Scientist: What surface does this nanobody cover on its target, a bacterial colicin D immunity protein domain?

The target is: MTKREQLYYLLEAFKRGEYDIPTFCEAYQDVFYPDIPYDELTHSELAVFDALGEVVARFSPHEDDFKACPGFYRTAKEIEAAIQKASSDLSKQS

The starting binder is: QVQLVESGGGLVQSGDSLRLSCTASGRNFKIVAMGWYRQAPGKRRELVADITYYGSTFYADSVKGRFTISRDNTKDTVYLQMNSLKPEDTAVYYCNALTSSSFRRYWGKGTQVTVSS

Predicted structure:
């Protein structure tokens, strides 16, 4: 599978309930980094996947991180919202 | 497992600069965030600075404008440039890293920074 196919697969698999948030974040980062698939994505697709990557990279399950770094880390609920936004943004690009 | 090795600590005078570095090594890891905490004698460990893989940064108010965190993702290394050091900055500085595979946070052994007046 290409990286583009893997990224879309992850979004659909999350929608189907096949991934919890920590597992999605791990899998997403394994696909998207370090070799960002510039050649496989349109500019608008890249913008969406890059924005999602920024949010996913800030996920932490550790409450102490939120106390130590106010506004820096993202909760599971915030990641879920970002995944839904990414899926919505991608569906608008046809 | 991830191992973190700090370097760059030492004894300096007020107003001096110092640069800390910390390198992560190990097997089957990807680091999503790295950072620096510090602990002065009799005090709780406090955040100094944090940085994500993408370069987004967070600084404690006490160090904003004086300290700069950066990272080299190709070397899994984080740096802390500490300018205009004050005696209040005296502490053991601990490197930390958050991994993506288990979202565990790893800590270095620490490096002493001492700022004399």
């Amino acid at each position: 599978m290409t990286k583009r196919e893997q990224l879309y697969y992850l979004l659909e698999a999350f929608k189907r309930g096949e991934y919890d948030i920590p597992t999605f974040c791990e899998a997403y980062q394994d696909v998207f980094y370090p070799d960002i698939p510039y050649d496989e994505l349109t500019h608008s697709e890249l913008a969406v996947f890059d924005a999602l990557g920024e949010v996913v990279a800030r996920f932490s399950p550790h409450e102490d991180d939120f106390k130590a770094c106010p506004g820096f880390y993202r909760t599971a609920k915030e990641i879920e919202a970002a995944i839904q936004k990414a899926s919505s943004d991608l569906s608008k690009q046809s | 497992q991830v191992q973190l090795v700090e370097s760059g600590g030492g004894l300096v005078q007020s107003g001096d600069s110092l640069r800390l570095s910390c390198t992560a090594s190990g097997r089957n890891f990807k680091i999503v965030a790295m950072g620096w905490y510090r602990q002065a004698p009799g005090k709780r460990r406090e955040l100094v600075a944090d940085i994500t893989y993408y370069g987004s940064t967070f600084y404690a108010d006490s160090v904003k404008g004086r300290f700069t965190i950066s990272r080299d993702n190709t070397k899994d290394t984080v740096y802390l440039q500490m300018n205009s050091l004050k005696p209040e900055d005296t502490a053991v500085y601990y490197c930390n890293a958050l991994t993506s595979s288990s979202f565990r946070r790893y800590w270095g052994k620490g490096t002493q920074v001492t700022v004399s007046s």

Colleague: It covers helical faces and loops rich in proline and aromatic residues. Structures and binding changes alike are computed here, not measured. Numbering is sequential along each chain, not by antibody convention. Each variant is built on, and compared with, the incumbent, the best design so far.

Scientist: Binder F58 rests on target C69, P70 and F72, while S101 grazes target E26. Would F58P/S101T lose grip?

Colleague: Yes, its predicted grip loosens, with no reliable pose. Proline may cost packing or distort the backbone, but neither mutation is isolated.

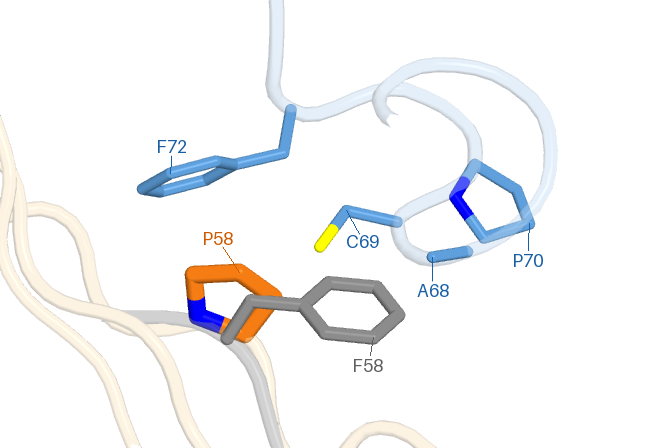
F58P overlaid on the earlier pose near target C69, P70 and F72, with the old side chain gray, the new orange and the target blue. In every panel, a dashed line is a polar contact in that particular model; only those that persist from model to model count as bonds in the text.

Scientist: Binder T52 contacts target F72, S56 hydrogen-bonds to target R58, S100 skims target E26 and Q29, and F103 covers target P22, C25, F59 and P61. Is T52A/S56L/S100G/F103G neutral?

Colleague: No, it's predicted to be detrimental, and its placement is uncertain. Losing the ring is one possible cause.

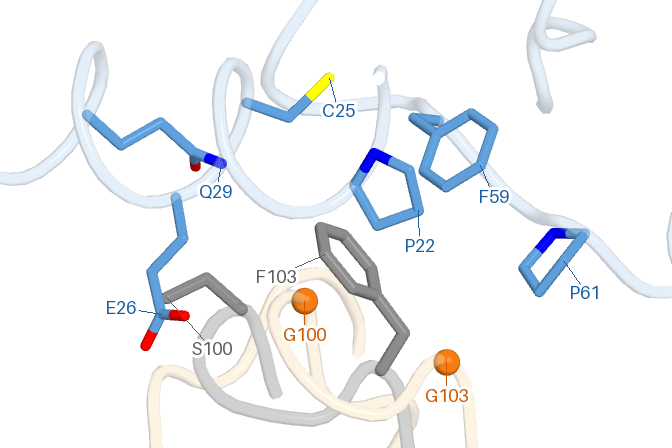
F103G/S100G near target P22, E26, F59 and P61.

Scientist: Does F103L alone, at that same patch, bind less well than the incumbent?

Colleague: Yes, less well in the prediction, with no clear pose. Leucine is hydrophobic too, so the flat ring probably matters.

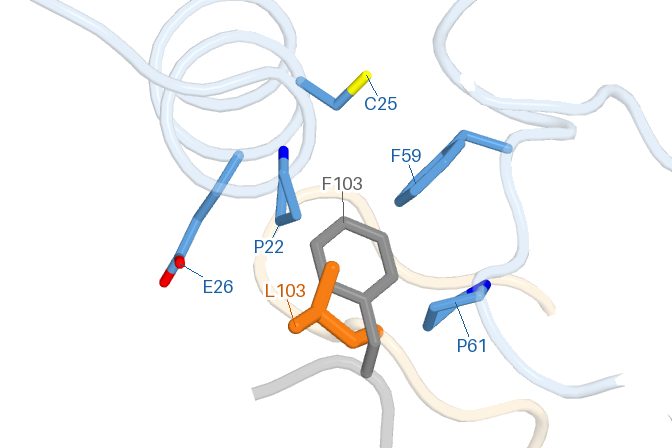
F103L near target P22, C25, F59 and P61.

Scientist: Binder Y54 hydrogen-bonds to target Y33 and contacts target G53, E54 and A57, while L98 skims the loop around target H62. Would Y54Q/S56F/L98V/F103Y lose grip?

Colleague: No, its predicted grip tightens, making it the incumbent. Binder F56 spreads across target E54, A57, R58 and F72. Q54 touches target Y33 and A57, and V98 grazes target H62. Y103 retains target P22, F59, P61 and a backbone hydrogen bond to H62. The added packing at 56 may outweigh several lost hydrogen bonds, though no mutation can take sole credit.

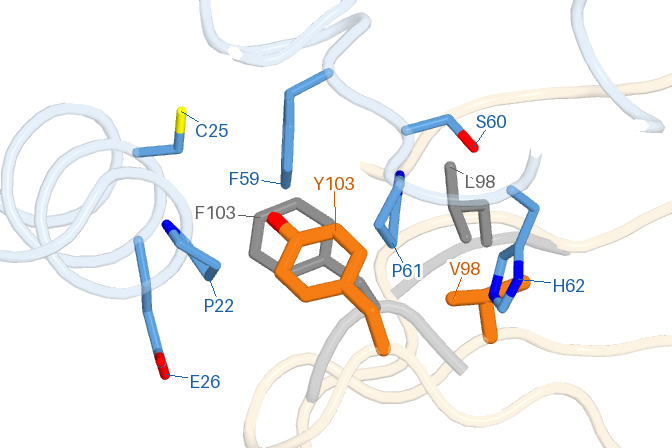
F103Y/L98V near target P22, F59, P61 and H62.

Scientist: Binder D50 touches target C69 and hydrogen-bonds to target Y73, but sits near the target's like-charged D65. Is D50G neutral?

Colleague: No, it's predicted to be highly detrimental, leaving no dependable pose. The hydrogen bond may be worth more than the repulsion costs.

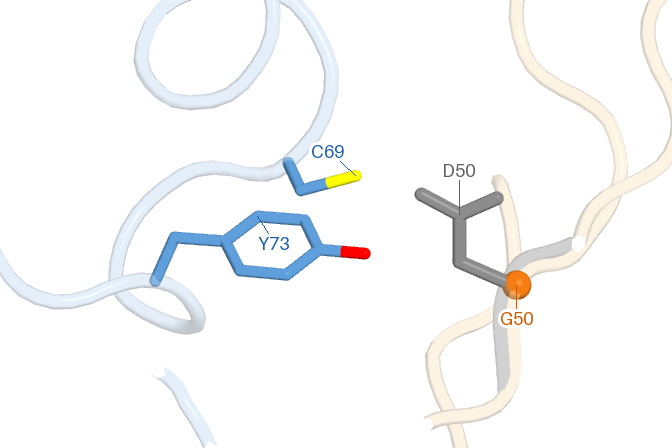
D50G overlaid on the earlier pose near target C69 and Y73.

Scientist: F58W/Y103N replaces the rings lying against target P70 and P61, respectively. Does it bind less well?

Colleague: Yes, predicted binding is far weaker, and the pose is unresolved. Small, polar asparagine probably covers its patch poorly, and tryptophan may also fit badly.

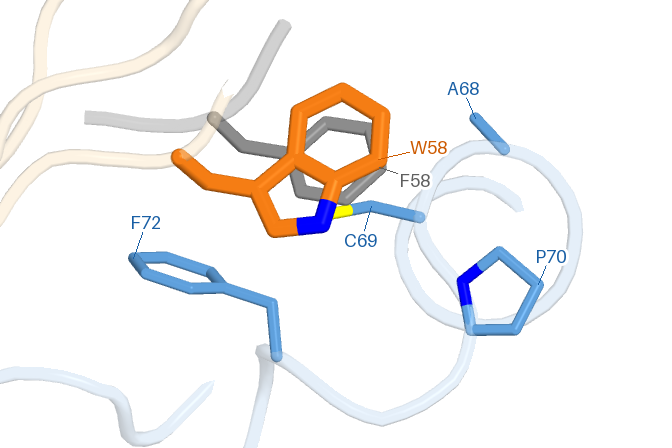
F58W near target A68, C69, P70 and F72.

Scientist: Would F58R, changing only the ring on target C69, P70 and F72, loosen the grip?

Colleague: Yes, sharply in the prediction, with no trustworthy placement. A flexible, charged side chain seems ill suited to this nonpolar patch.

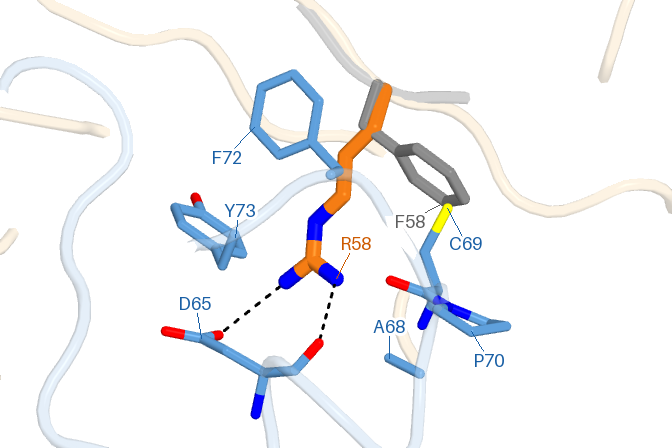
F58R near target D65, C69, P70 and F72.

Scientist: Binder Q54 touches target Y33 and A57. Is Q54F/F56S/F58N/Y103N, which also replaces the rings on target R58, P70 and P61, neutral?

Colleague: No, it's predicted to be very harmful, and no clear pose emerges. One new ring probably cannot offset three removed.

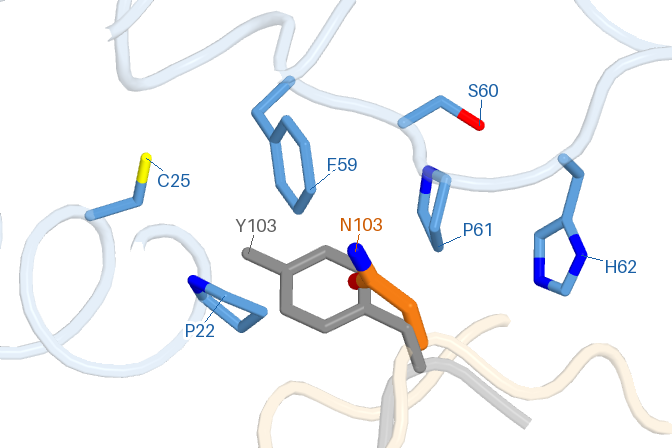
Y103N overlaid on the earlier pose near target P22, F59 and P61.

Scientist: Does Q54V, at that spot beside target Y33 and A57, bind less well?

Colleague: No, it's predicted to bind better and becomes the incumbent. Valine keeps only target Y33. A compact nonpolar group may suit that ring, but the contacts alone don't explain the gain.

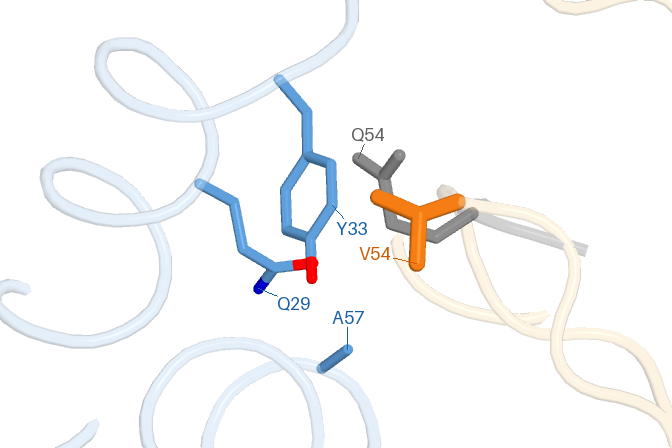
Q54V near target Q29, Y33 and A57.

Scientist: Binder Y103 lies against target P22, F59 and P61. Would Y103I lose grip?

Colleague: Yes, its modelled grip loosens. Isoleucine keeps both prolines and the backbone hydrogen bond but misses target F59, suggesting that a ring's reach matters.

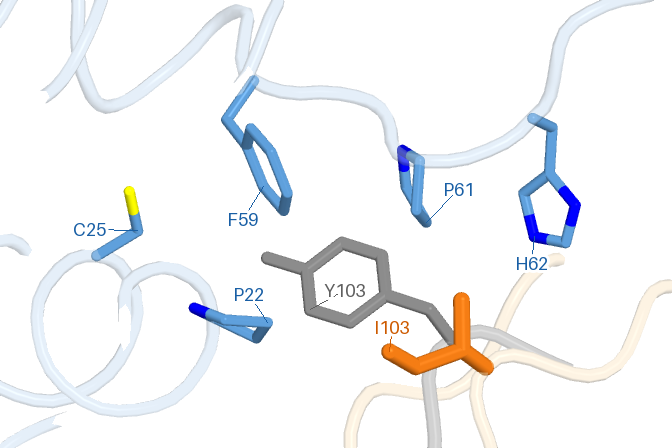
Y103I near target P22, F59, P61 and H62.

Scientist: Is F58V/Y103L neutral, exchanging the rings on target P70 and P61 for branched chains?

Colleague: No, the predicted loss is large. V58 loses target P70, and L103 loses target P22 and F59. Thinner packing at both patches is the likely reason.

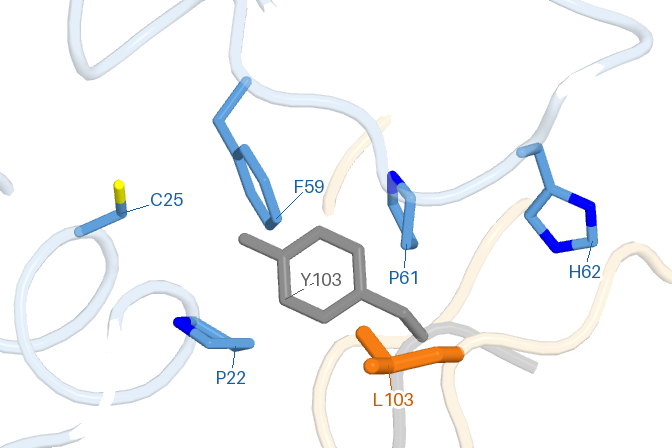
Y103L near target P22, F59, P61 and H62.

Scientist: D50F/F56A/F58M/Y103V changes the partner of target Y73 and the rings on target R58, P70 and P61. Does it bind less well?

Colleague: Yes, far less well by prediction, with no settled pose. Losing both the hydrogen bond and ring packing could explain it.

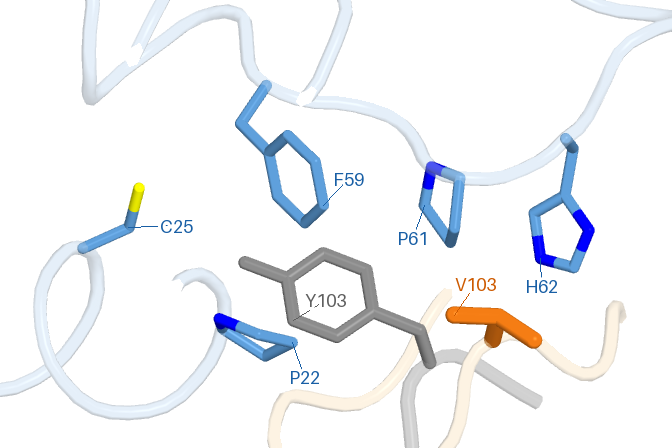
Y103V overlaid on the earlier pose near target P22, F59 and P61.

Scientist: Binder R105 touches target H62 and forms a salt bridge with target D65, while F58 covers target P70 and its neighbors. Would F58W/R105Y lose grip?

Colleague: Yes, its computed grip loosens. W58 keeps target C69 and F72 but misses P70, and Y105 trades the salt bridge for a hydrogen bond. Either could be responsible.

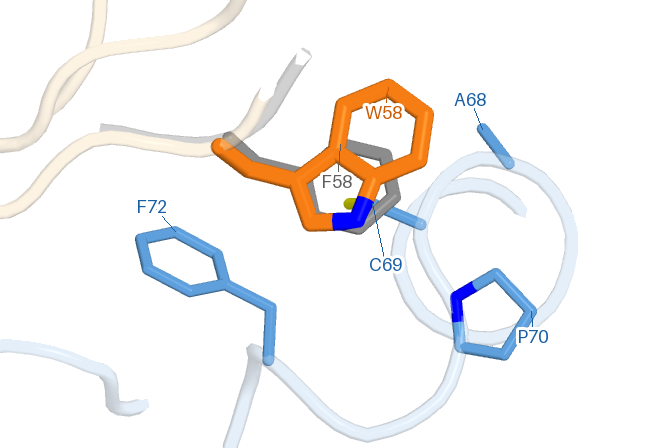
F58W near target A68, C69, P70 and F72.

Scientist: Binder A33 just brushes target Y73, as T57 does target F72. Is A33V/T57I neutral?

Colleague: No, it's predicted to be beneficial, and both mutations carry forward. The new residues remain peripheral, so contacts don't explain it. Beta-branched side chains might steady the binder's backbone.

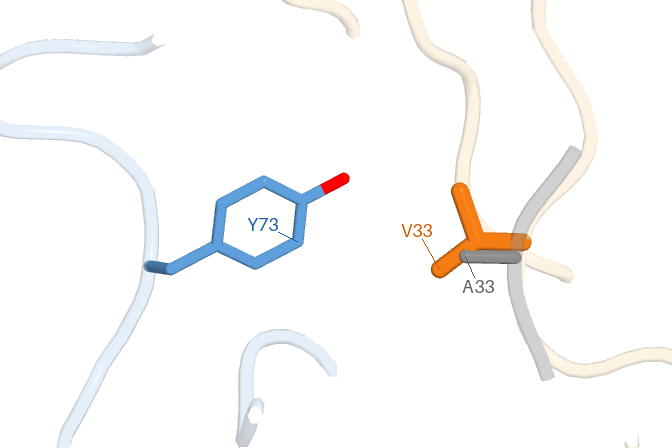
A33V near target Y73.

Scientist: Binder S101 now lightly touches target P22 and E26. Does S101V bind less well?

Colleague: No, predicted binding improves, and it becomes the incumbent. Valine settles against target E26, plausibly using the nonpolar stem of the glutamate.

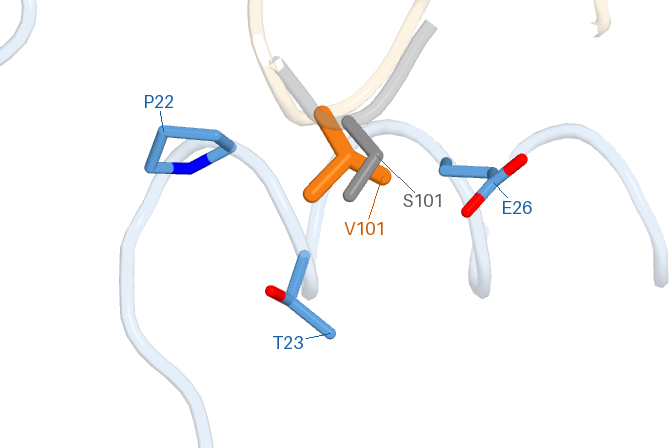
S101V near target P22, T23 and E26.

Scientist: Binder F56 spans target E54, A57, R58 and F72, and S100 hydrogen-bonds to target E26. Would F56N/S100N lose grip?

Colleague: Yes, its predicted grip loosens greatly, and its position is uncertain. Lost ring packing, a disturbed hydrogen bond or both may be to blame.

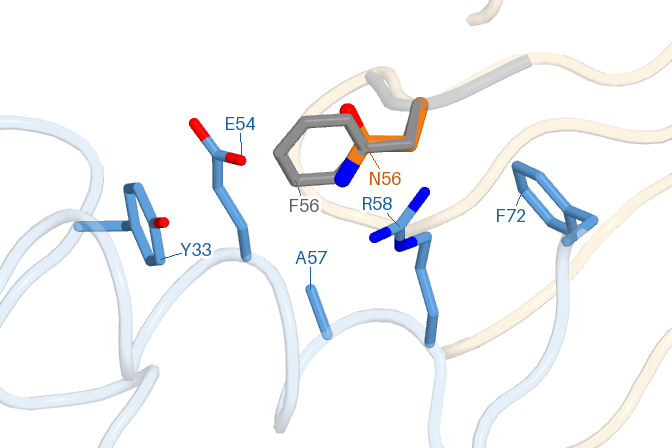
F56N overlaid on the earlier pose near target E54, A57, R58 and F72.

Scientist: Binder R105 still pairs with target D65. Is R105N neutral?

Colleague: No, it's predicted to be strongly detrimental, with no reliable pose. Shorter, uncharged asparagine cannot form that salt bridge, which likely explains the loss.

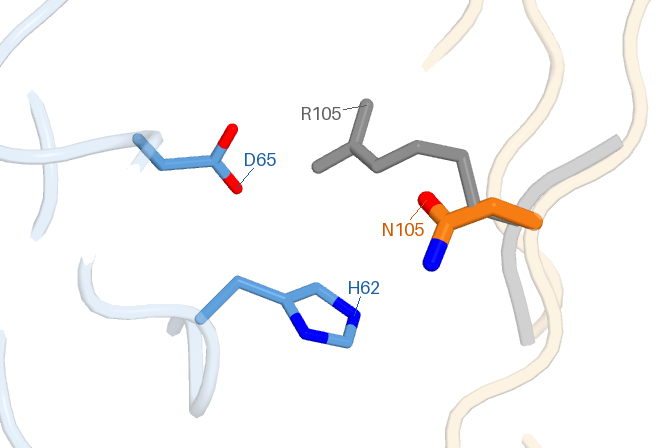
R105N overlaid on the earlier pose near target H62 and D65.

Scientist: Binder D50 still hydrogen-bonds to target Y73, close to target D65. Does D50S bind less well?

Colleague: Yes, predicted binding is far weaker. The pose shifts, and serine finds no lasting contact. Like glycine, it may be too short to engage target Y73.

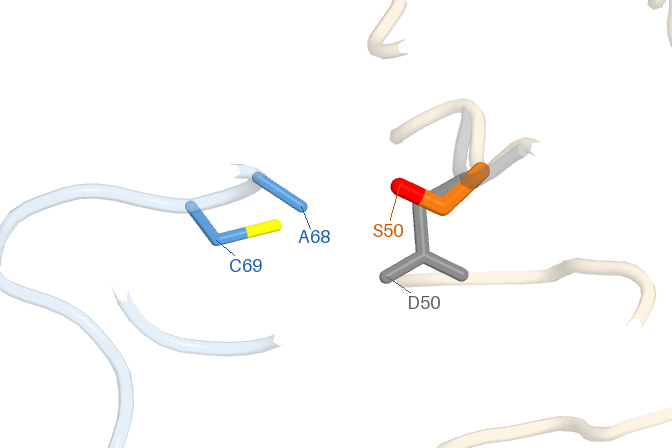
D50S near target A68 and C69, with the old binder overlaid on the new pose.

Scientist: Which design comes out best overall?

Colleague: The one carrying A33V/Y54V/S56F/T57I/L98V/S101V/F103Y. It has a confidently modelled interface and is predicted to bind far better than the start.

Its sequence is: QVQLVESGGGLVQSGDSLRLSCTASGRNFKIVVMGWYRQAPGKRRELVADITYVGFIFYADSVKGRFTISRDNTKDTVYLQMNSLKPEDTAVYYCNAVTSVSYRRYWGKGTQVTVSS

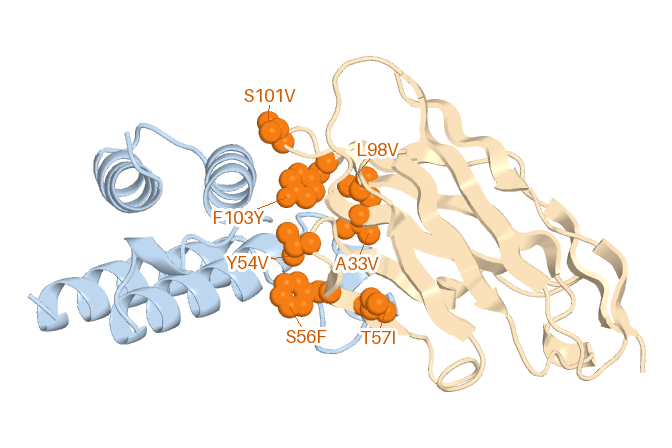
The final complex, with the target pale blue, the binder pale orange and side chains changed from the start as orange spheres.

Scientist: What does this target want from a binder?

Colleague: The predictions favor three binder rings: F56 across target E54, A57, R58 and F72; F58 on target C69, P70 and F72; and tyrosine or phenylalanine at 103 on target P22, F59 and P61. The case for F56 rests only on combined mutations.

They also favor binder D50 hydrogen-bonding to target Y73, binder R105 pairing with target D65, and compact valines at binder 54 and 101, against target Y33 and E26. They disfavor swapping those rings for aliphatic, small polar or charged side chains, giving up the arginine, or removing the aspartate merely because a like charge sits nearby.